Interviewer: The target is a hemerythrin-like domain-containing protein from Pullulanibacillus.

Target sequence: MKRHQALIPLSHHHHHGLFLALKLKNAREAKGRWTIEDIYEDAKLFWENGGEDHFREEEEVLFPELAKYKPIEECPEVKEALIEHVKIRALFSQLINDEIAKTDLEAHMHQLGDCLNQHIRREERLIFPLIEQTIPDGTLQTVAHHFHSYEDIYTDS

Starting minibinder: DEDEEEAYTREEWLRYLQRMLAEMIAEIIELIKNSDDPEEVAELMQDYAEIADDFQASFESLFEEAQ

Predicted structure:
């Protein structure tokens, strides 16, 4: 099934997040191709270069538009995603602010990676299809004109 | 560390997704090779099975628009 054009920027950012989640879920010294320091820097860049903005666009634009057609109280996957936004923000904040002892860092990265992975899959597999089936095509296109372009944030170099 | 100017074209984005998928699969294979824990291997094999599905909708969108 084709992803709706209005959601493509968010979905592209999700794929970047899935790769980060894979690295976080499996972070440990001398086991993968990426060091703990590499994974930390990737996580920091991902969050600071659009990760939180992505959540805000969903919370402030996309999900409120959905709510006009289907009450959020009747959308259990959207409610779960909002809880995950809170949890993921906290996990990124803890990782970035240097309060985690080195002996606890791998476990923290595993927790963040697991949560991020489940969250992105929930949005891609359940929430985005619900949005595509619920919000009229022209309305969804119009709402998307107000999103920041994650491609601009995502462009490396 | 190449200088990339703007957002990628549809073809450039497709190649980027293919490369990212290949890198994710390579990492899973490396992790399986280095694991002594059967539960960890089972989880990694589950991840391997699901990764193609995670990217499928975007691959389909990019291919269909290229027509």
């Amino acid at each position: 099934m084709k992803r709706h054009q209005a959601l493509i920027p968010l979905s592209h950012h999700h794929h970047h997040g899935l790769f980060l989640a894979l690295k976080l879920k499996n972070a440990r010294e001398a086991k993968g191709r990426w060091t703990i320091e590499d994974i930390y820097e990737d996580a920091k860049l991902f969050w600071e270069n659009g990760g939180e903005d992505h959540f805000r666009e969903e919370e402030e634009v996309l999900f409120p538009e959905l709510a006009k057609y289907k009450p959020i109280e009747e959308c259990p996957e959207v409610k779960e995603a909002l809880i995950e936004h809170v949890k993921i923000r906290a996990l990124f904040s803890q990782l970035i602010n240097d309060e985690i002892a080195k002996t606890d860092l791998e476990a923290h990265m595993h927790q963040l990676g697991d949560c991020l992975n489940q969250h992105i899959r929930r949005e891609e597999r359940l929430i985005f299809p619900l949005i595509e089936q619920t919000i009229p095509d022209g309305t969804l296109q119009t709402v998307a004109h107000h999103f920041h372009s994650y491609e601009d944030i995502y462009t490396d170099s | 560390d190449e200088d990339e100017e703007e957002a990628y074209t549809r073809e450039e984005w497709l190649r980027y997704l293919q490369r990212m998928l290949a890198e994710m699969i390579a990492e899973i294979i490396e992790l399986i090779k280095n694991s002594d824990d059967p539960e960890e291997v089972a989880e990694l094999m589950q991840d391997y099975a699901e990764i193609a599905d995670d990217f499928q909708a975007s691959f389909e969108s990019l291919f269909e628009e290229a027509q």

Designer: All structures and binding effects here come from computation rather than measurement.

Interviewer: Is the N34R+E50H design predicted to bind the target worse than the starting one?

Designer: Yes, far worse, with no reliable bound structure. Binder N34 hydrogen-bonds through backbone to target K31, and binder E50 forms a salt bridge with target R121. Histidine gives up that negative charge, and arginine adds a positive one near a lysine. Either could be responsible.

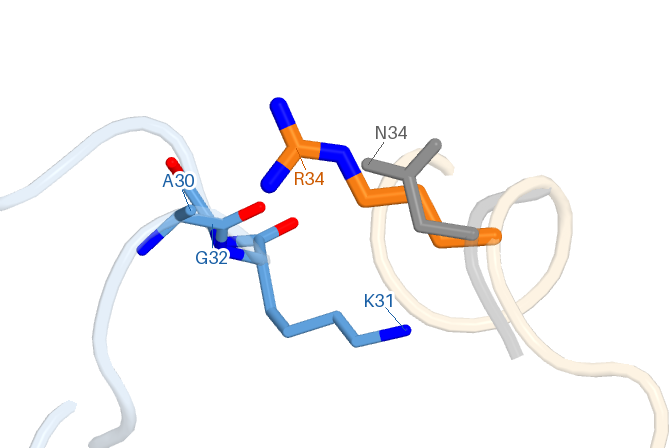
N34R is overlaid on the earlier pose near target A30, K31 and G32, with the old side chain gray, the new one orange and the target blue. Each close-up shows one of several predicted models, with close polar atoms joined by dashes; the text follows the consensus of the predictions, so the two can differ.

Interviewer: In what direction, if any, would L44M+D54Q move predicted binding?

Designer: Sharply downward, and the binder's placement becomes uncertain. Binder L44 only grazes target N26, but binder D54 lies against target L18, hydrogen-bonds through backbone to H15 and forms salt bridges with R121 and R125. Neutral glutamine cannot keep those bridges, making it the likelier culprit.

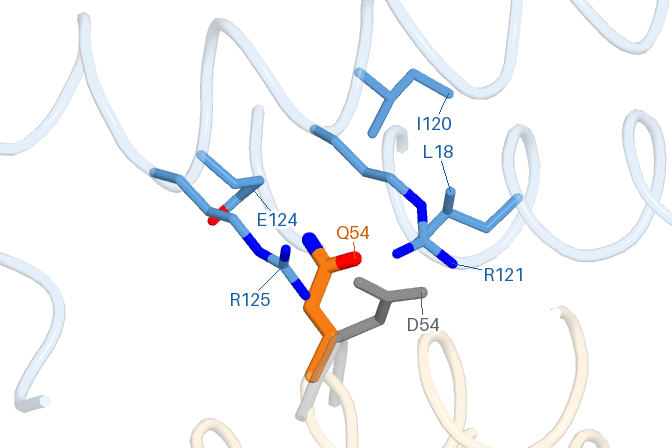
D54Q is shown with target L18, R121, E124 and R125.

Interviewer: How would you categorise D54N+F55M: affinity-enhancing, affinity-reducing or affinity-neutral?

Designer: Strongly affinity-reducing in the prediction, with no dependable docking. Asparagine keeps roughly the shape of binder D54 without its charge, which again points to the arginine pairing. However, binder F55 also loses the aromatic ring that rests on target H15, so the cause stays ambiguous.

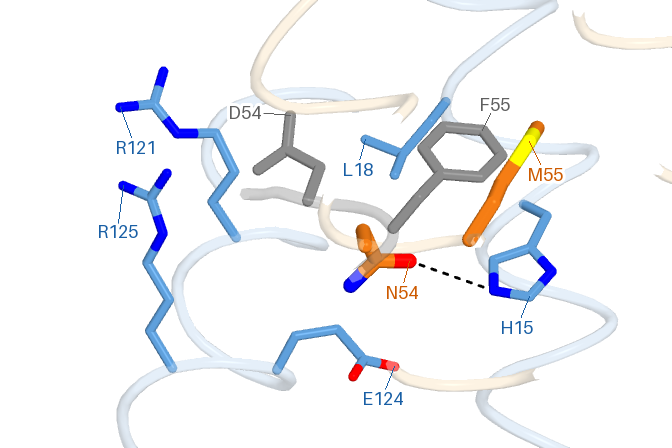
D54N+F55M is shown with target H15, L18, R121 and R125.

Interviewer: Would W13I+E27M be expected to bind less well than the starting design?

Designer: No, better, and it becomes the best design so far. Isoleucine at binder position 13 keeps tryptophan's contacts with target H12 and Y154. Binder M27 gives up glutamate's salt bridge and hydrogen bond to target R33 and its contact with G32, but still meets L22 and W34 and adds K23. A flexible nonpolar chain plausibly suits that leucine and tryptophan surface, though neither substitution is isolated.

Elsewhere, binder Y8 reaches target Y154, binder Y16 hydrogen-bonds to the backbone of target I153, and binder S58 settles against target H15, which loses its bond to binder D54.

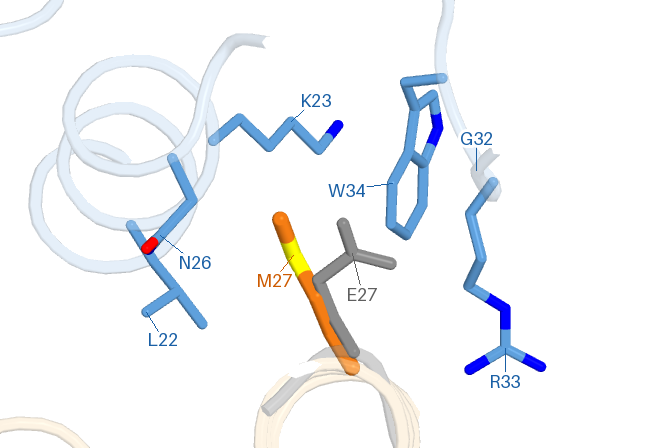
E27M is shown with target L22, K23, R33 and W34.

Interviewer: Is there any predicted binding benefit from adding S61L?

Designer: None. It's a severe liability, leaving no trustworthy model of the complex. Binder S61, on the second helix, lightly brushes target K2, R3 and I8. Leucine is much larger and has no hydroxyl, so it may crowd the target's N-terminal segment.

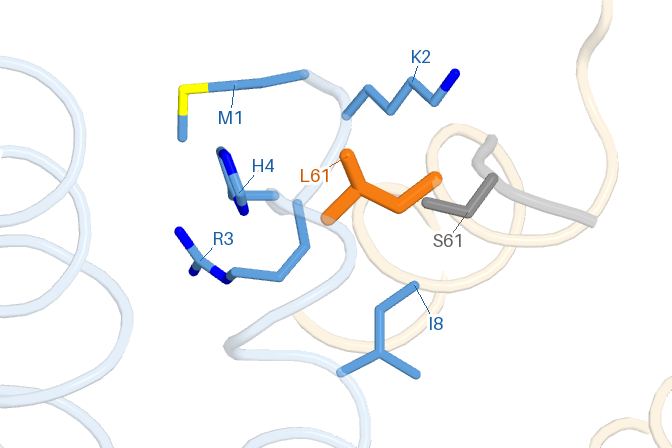
S61L is overlaid on the earlier pose beside target K2, R3 and I8.

Interviewer: In the computational model, does E64Y tighten or loosen the complex?

Designer: Neither, it's about the same, so we keep glutamate. Binder E64 lies against target K2 and forms a salt bridge with it. Tyrosine loses the bridge but keeps the contact, perhaps compensating with its ring against the lysine's carbon chain.

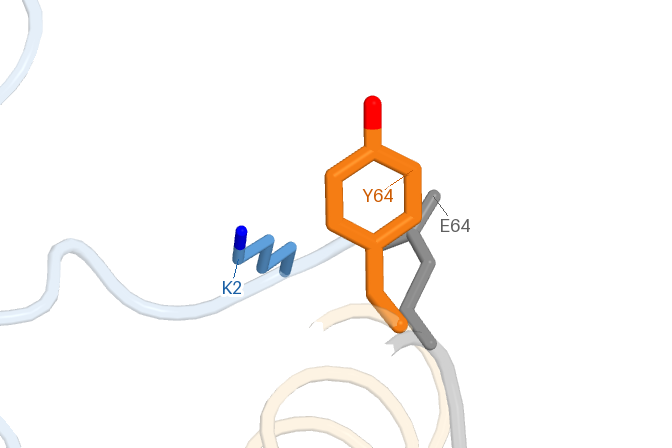
E64Y is shown beside target K2.

Interviewer: Is E2M+E4K going to bind worse, according to the prediction?

Designer: No, about equally, and it isn't carried forward. Both positions sit at the binder's N-terminus and make no lasting target contact in the best design so far or in this one. That probably explains why even a charge reversal is tolerated.

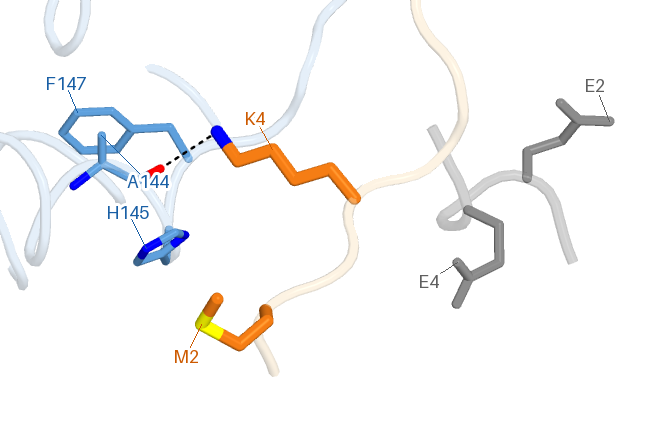
E2M+E4K is shown with target A144, H145 and F147, the old binder overlaid on the new pose.

Interviewer: Which way, if at all, would S61T move modelled binding?

Designer: Upward, giving a new best design so far. Where serine makes only glancing contact, binder T61 hydrogen-bonds to the backbone of target R3 and rests against I8. Threonine keeps the hydroxyl and adds just a methyl, which seems to fill a space that leucine may overfill.

Binder A57 also gains a backbone-to-backbone hydrogen bond with target R3. The gain comes despite binder Y8 and I13 leaving target Y154, and binder Y16 losing its bond to target I153.

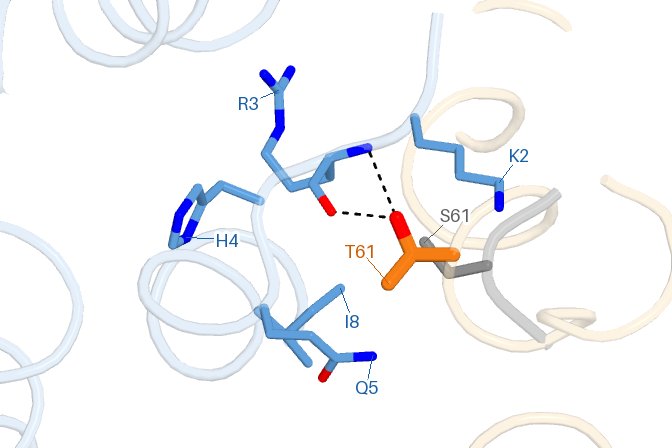
S61T is shown with target K2, R3, Q5 and I8.

Interviewer: Does L17Y+E23I enhance predicted affinity, reduce it or leave it alone?

Designer: It reduces it greatly, and no convincing bound arrangement emerges. On the binder's first helix, L17 sits against target H12 and H15, and E23 against target F19. Tyrosine may be too bulky beside the histidines. Isoleucine looks reasonable next to a phenylalanine, but I can't separate the two effects.

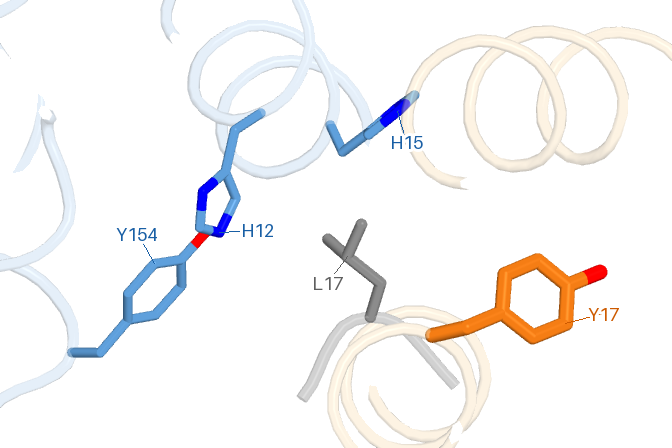
L17Y is overlaid on the earlier pose near target H12, H15 and Y154.

Interviewer: Would Y16F+S58H bind less well in the model than the best design so far?

Designer: Yes, much less well, without a settled binding position. Binder Y16 leans on target H16, and phenylalanine keeps the ring while dropping the hydroxyl. Binder S58 both touches and hydrogen-bonds to target H15. I suspect a histidine ring won't fit in that serine's place, though this pair can't establish it.

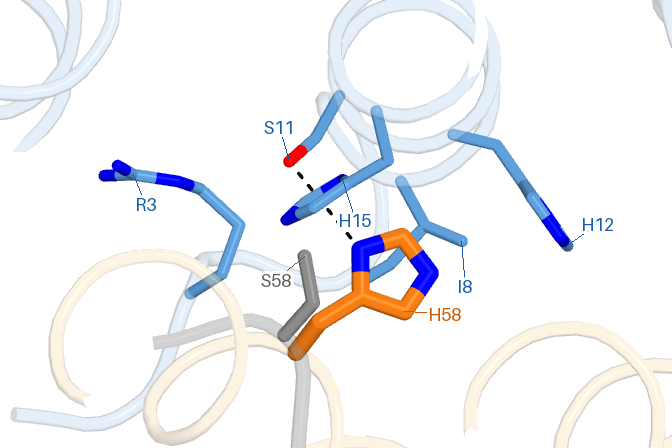
S58H is shown with target I8, S11, H12 and H15.

Interviewer: Do the predictions show any benefit from D47Q+F55Q?

Designer: None. It's a major liability, and the complex can't be modelled reliably. Binder D47 forms a salt bridge with target K25, and binder F55 covers target H15. The glutamines remove a charge from one site and an aromatic surface from the other, and either loss could matter.

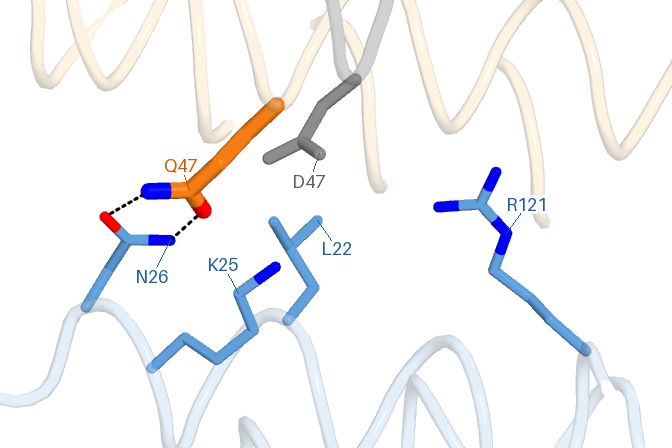
D47Q is shown with target L22, K25, N26 and R121.

Interviewer: Does E23Q+A57S make the computed complex tighter or looser?

Designer: Looser, and the binder adopts a different pose. Binder E23 lies against target F19, whereas Q23 hydrogen-bonds to target H12 and E151. Binder A57 contacts target R3 and shares a backbone hydrogen bond with it, whereas S57 only skims target K2. The new bonds belong to a rearranged interface and apparently don't repay what is lost.

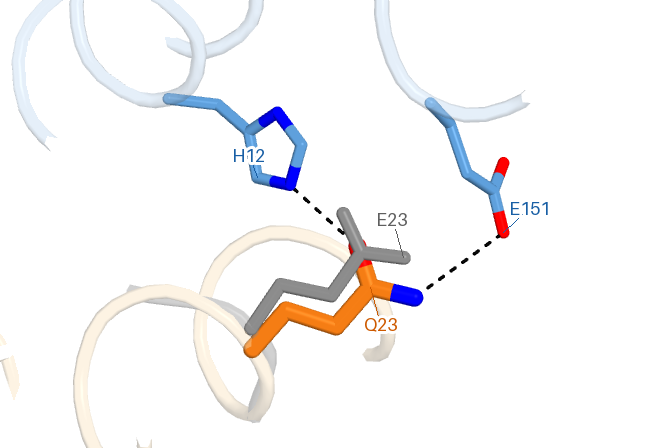
E23Q is shown with target H12 and E151, the old binder overlaid on the new pose.

Interviewer: Is the S58W design expected to bind worse?

Designer: Yes, far worse, with no credible placement on the target. This time the substitution stands alone. Tryptophan removes the hydroxyl of binder S58 and puts a large double ring where serine fits against target H15. Together with the histidine result, this suggests the position needs a small side chain.

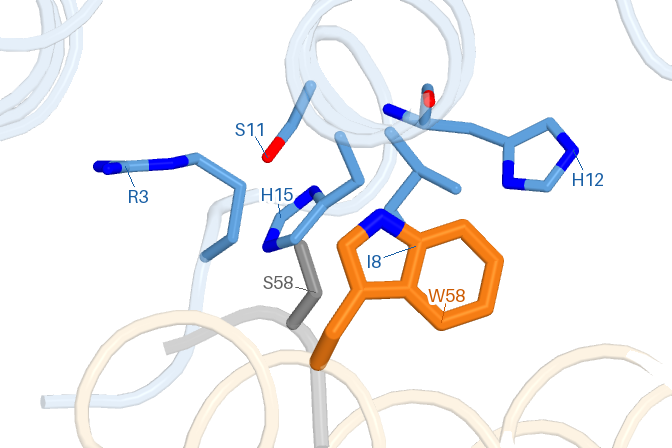
S58W is shown with target I8, S11, H12 and H15.

Interviewer: In what direction, if any, does A26D+D54Q shift predicted binding?

Designer: Steeply downward, leaving the bound structure unresolved. Binder A26 has only a marginal contact with target R33, where an aspartate might seem welcome. But binder D54 again loses the charge that pairs with target R121 and R125. Every design that neutralises it fares badly, although each carries a second substitution.

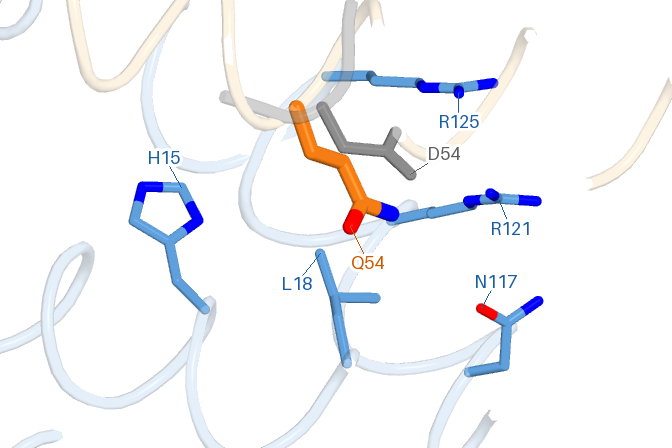
D54Q is overlaid on the earlier pose near target L18, R121 and R125.

Interviewer: Would you class E12A+E65M as affinity-enhancing, affinity-reducing or affinity-neutral?

Designer: Affinity-enhancing in the model, so it becomes the best design so far. Neither binder glutamate has a persistent target contact, and nor does the new A12. Binder M65, however, reaches target Q5, and binder L62 now meets target I8. Extra nonpolar contact at the end of the second helix is a plausible explanation, though the alanine may contribute too.

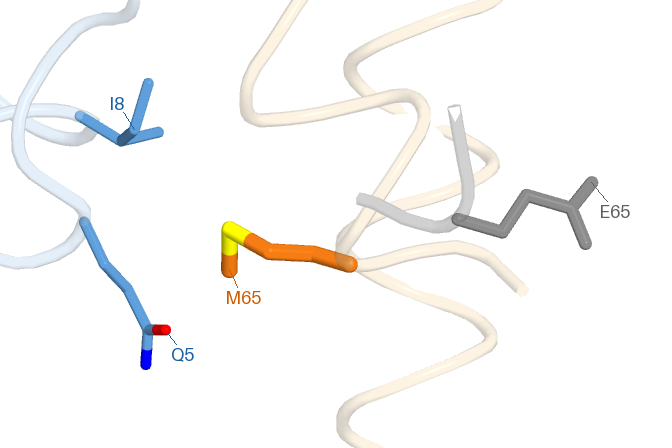
E65M is shown with target Q5 and I8, the old binder overlaid on the new pose.

Interviewer: Would Y16D+M20V be predicted to bind less well than that design?

Designer: No, it would bind better, and both substitutions are kept. Binder Y16 rests against target H16 and Y154. D16 hydrogen-bonds to target H12 and H16 while contacting Y154 and T155, and a short carboxylate is a natural partner for histidines. Binder V20 keeps methionine's contacts with target H16 and F19 but lets go of H15, and binder Y8 gains target S157. The new hydrogen bonds may drive the improvement, but valine's share is unknown.

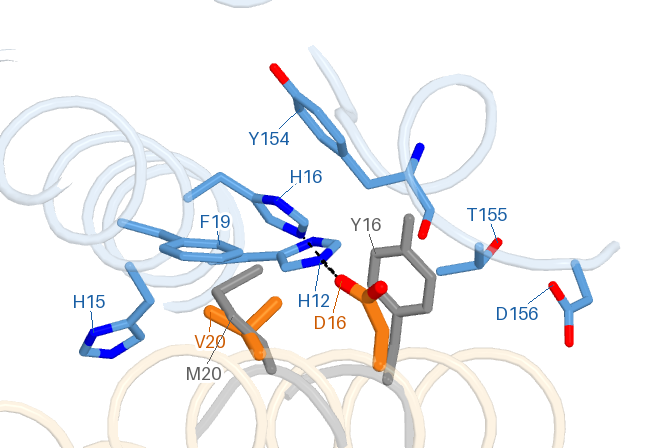
Y16D+M20V is shown with target H12, H15, H16, F19, Y154 and T155.

Interviewer: Which design comes out best overall?

Designer: That one, combining E12A+W13I+Y16D+M20V+E27M+S61T+E65M. It is predicted to bind far better than the starting design, with a confidently modelled interface.

Final sequence: DEDEEEAYTREAILRDLQRVLAEMIAMIIELIKNSDDPEEVAELMQDYAEIADDFQASFETLFEMAQ

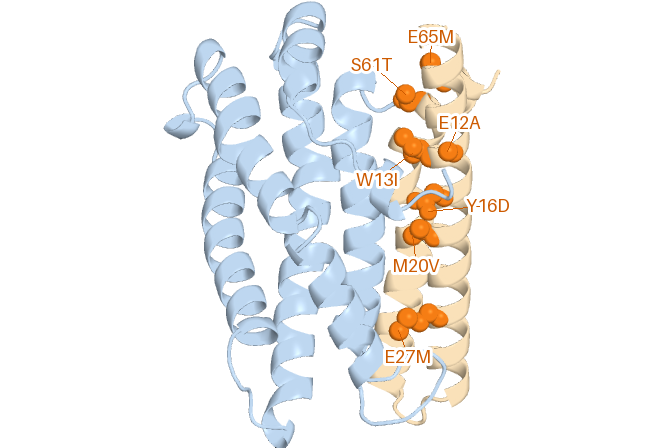
The whole final complex is shown with the target pale blue, the binder pale orange and the side chains that differ from the start as orange spheres.

Interviewer: What does this target want from a binder?

Designer: On the first helix, the predictions favor nonpolar side chains at binder positions 13, 17, 20, 24, 27 and 28, covering target H12, H15, H16, L18, F19, L22 and W34. They also favor D16 hydrogen-bonding to the target histidines, at least alongside V20.

On the second helix, they favor acids facing the target's positive charges: binder E40 with target R28, binder D47 with target K25, and binder E50 and D54 with target R121 and R125. Binder F55 and a small S58 sit against target H15, while binder A57, T61, L62 and M65 hold the target's N-terminal stretch from K2 to I8.

The clearest things to avoid are tryptophan at binder position 58 and leucine at 61. Paired substitutions also argue against neutralising binder D54 and, more tentatively, against neutralising D47 or E50, replacing F55 or E23, or enlarging L17. Binder positions 2, 4 and 64 appear more forgiving.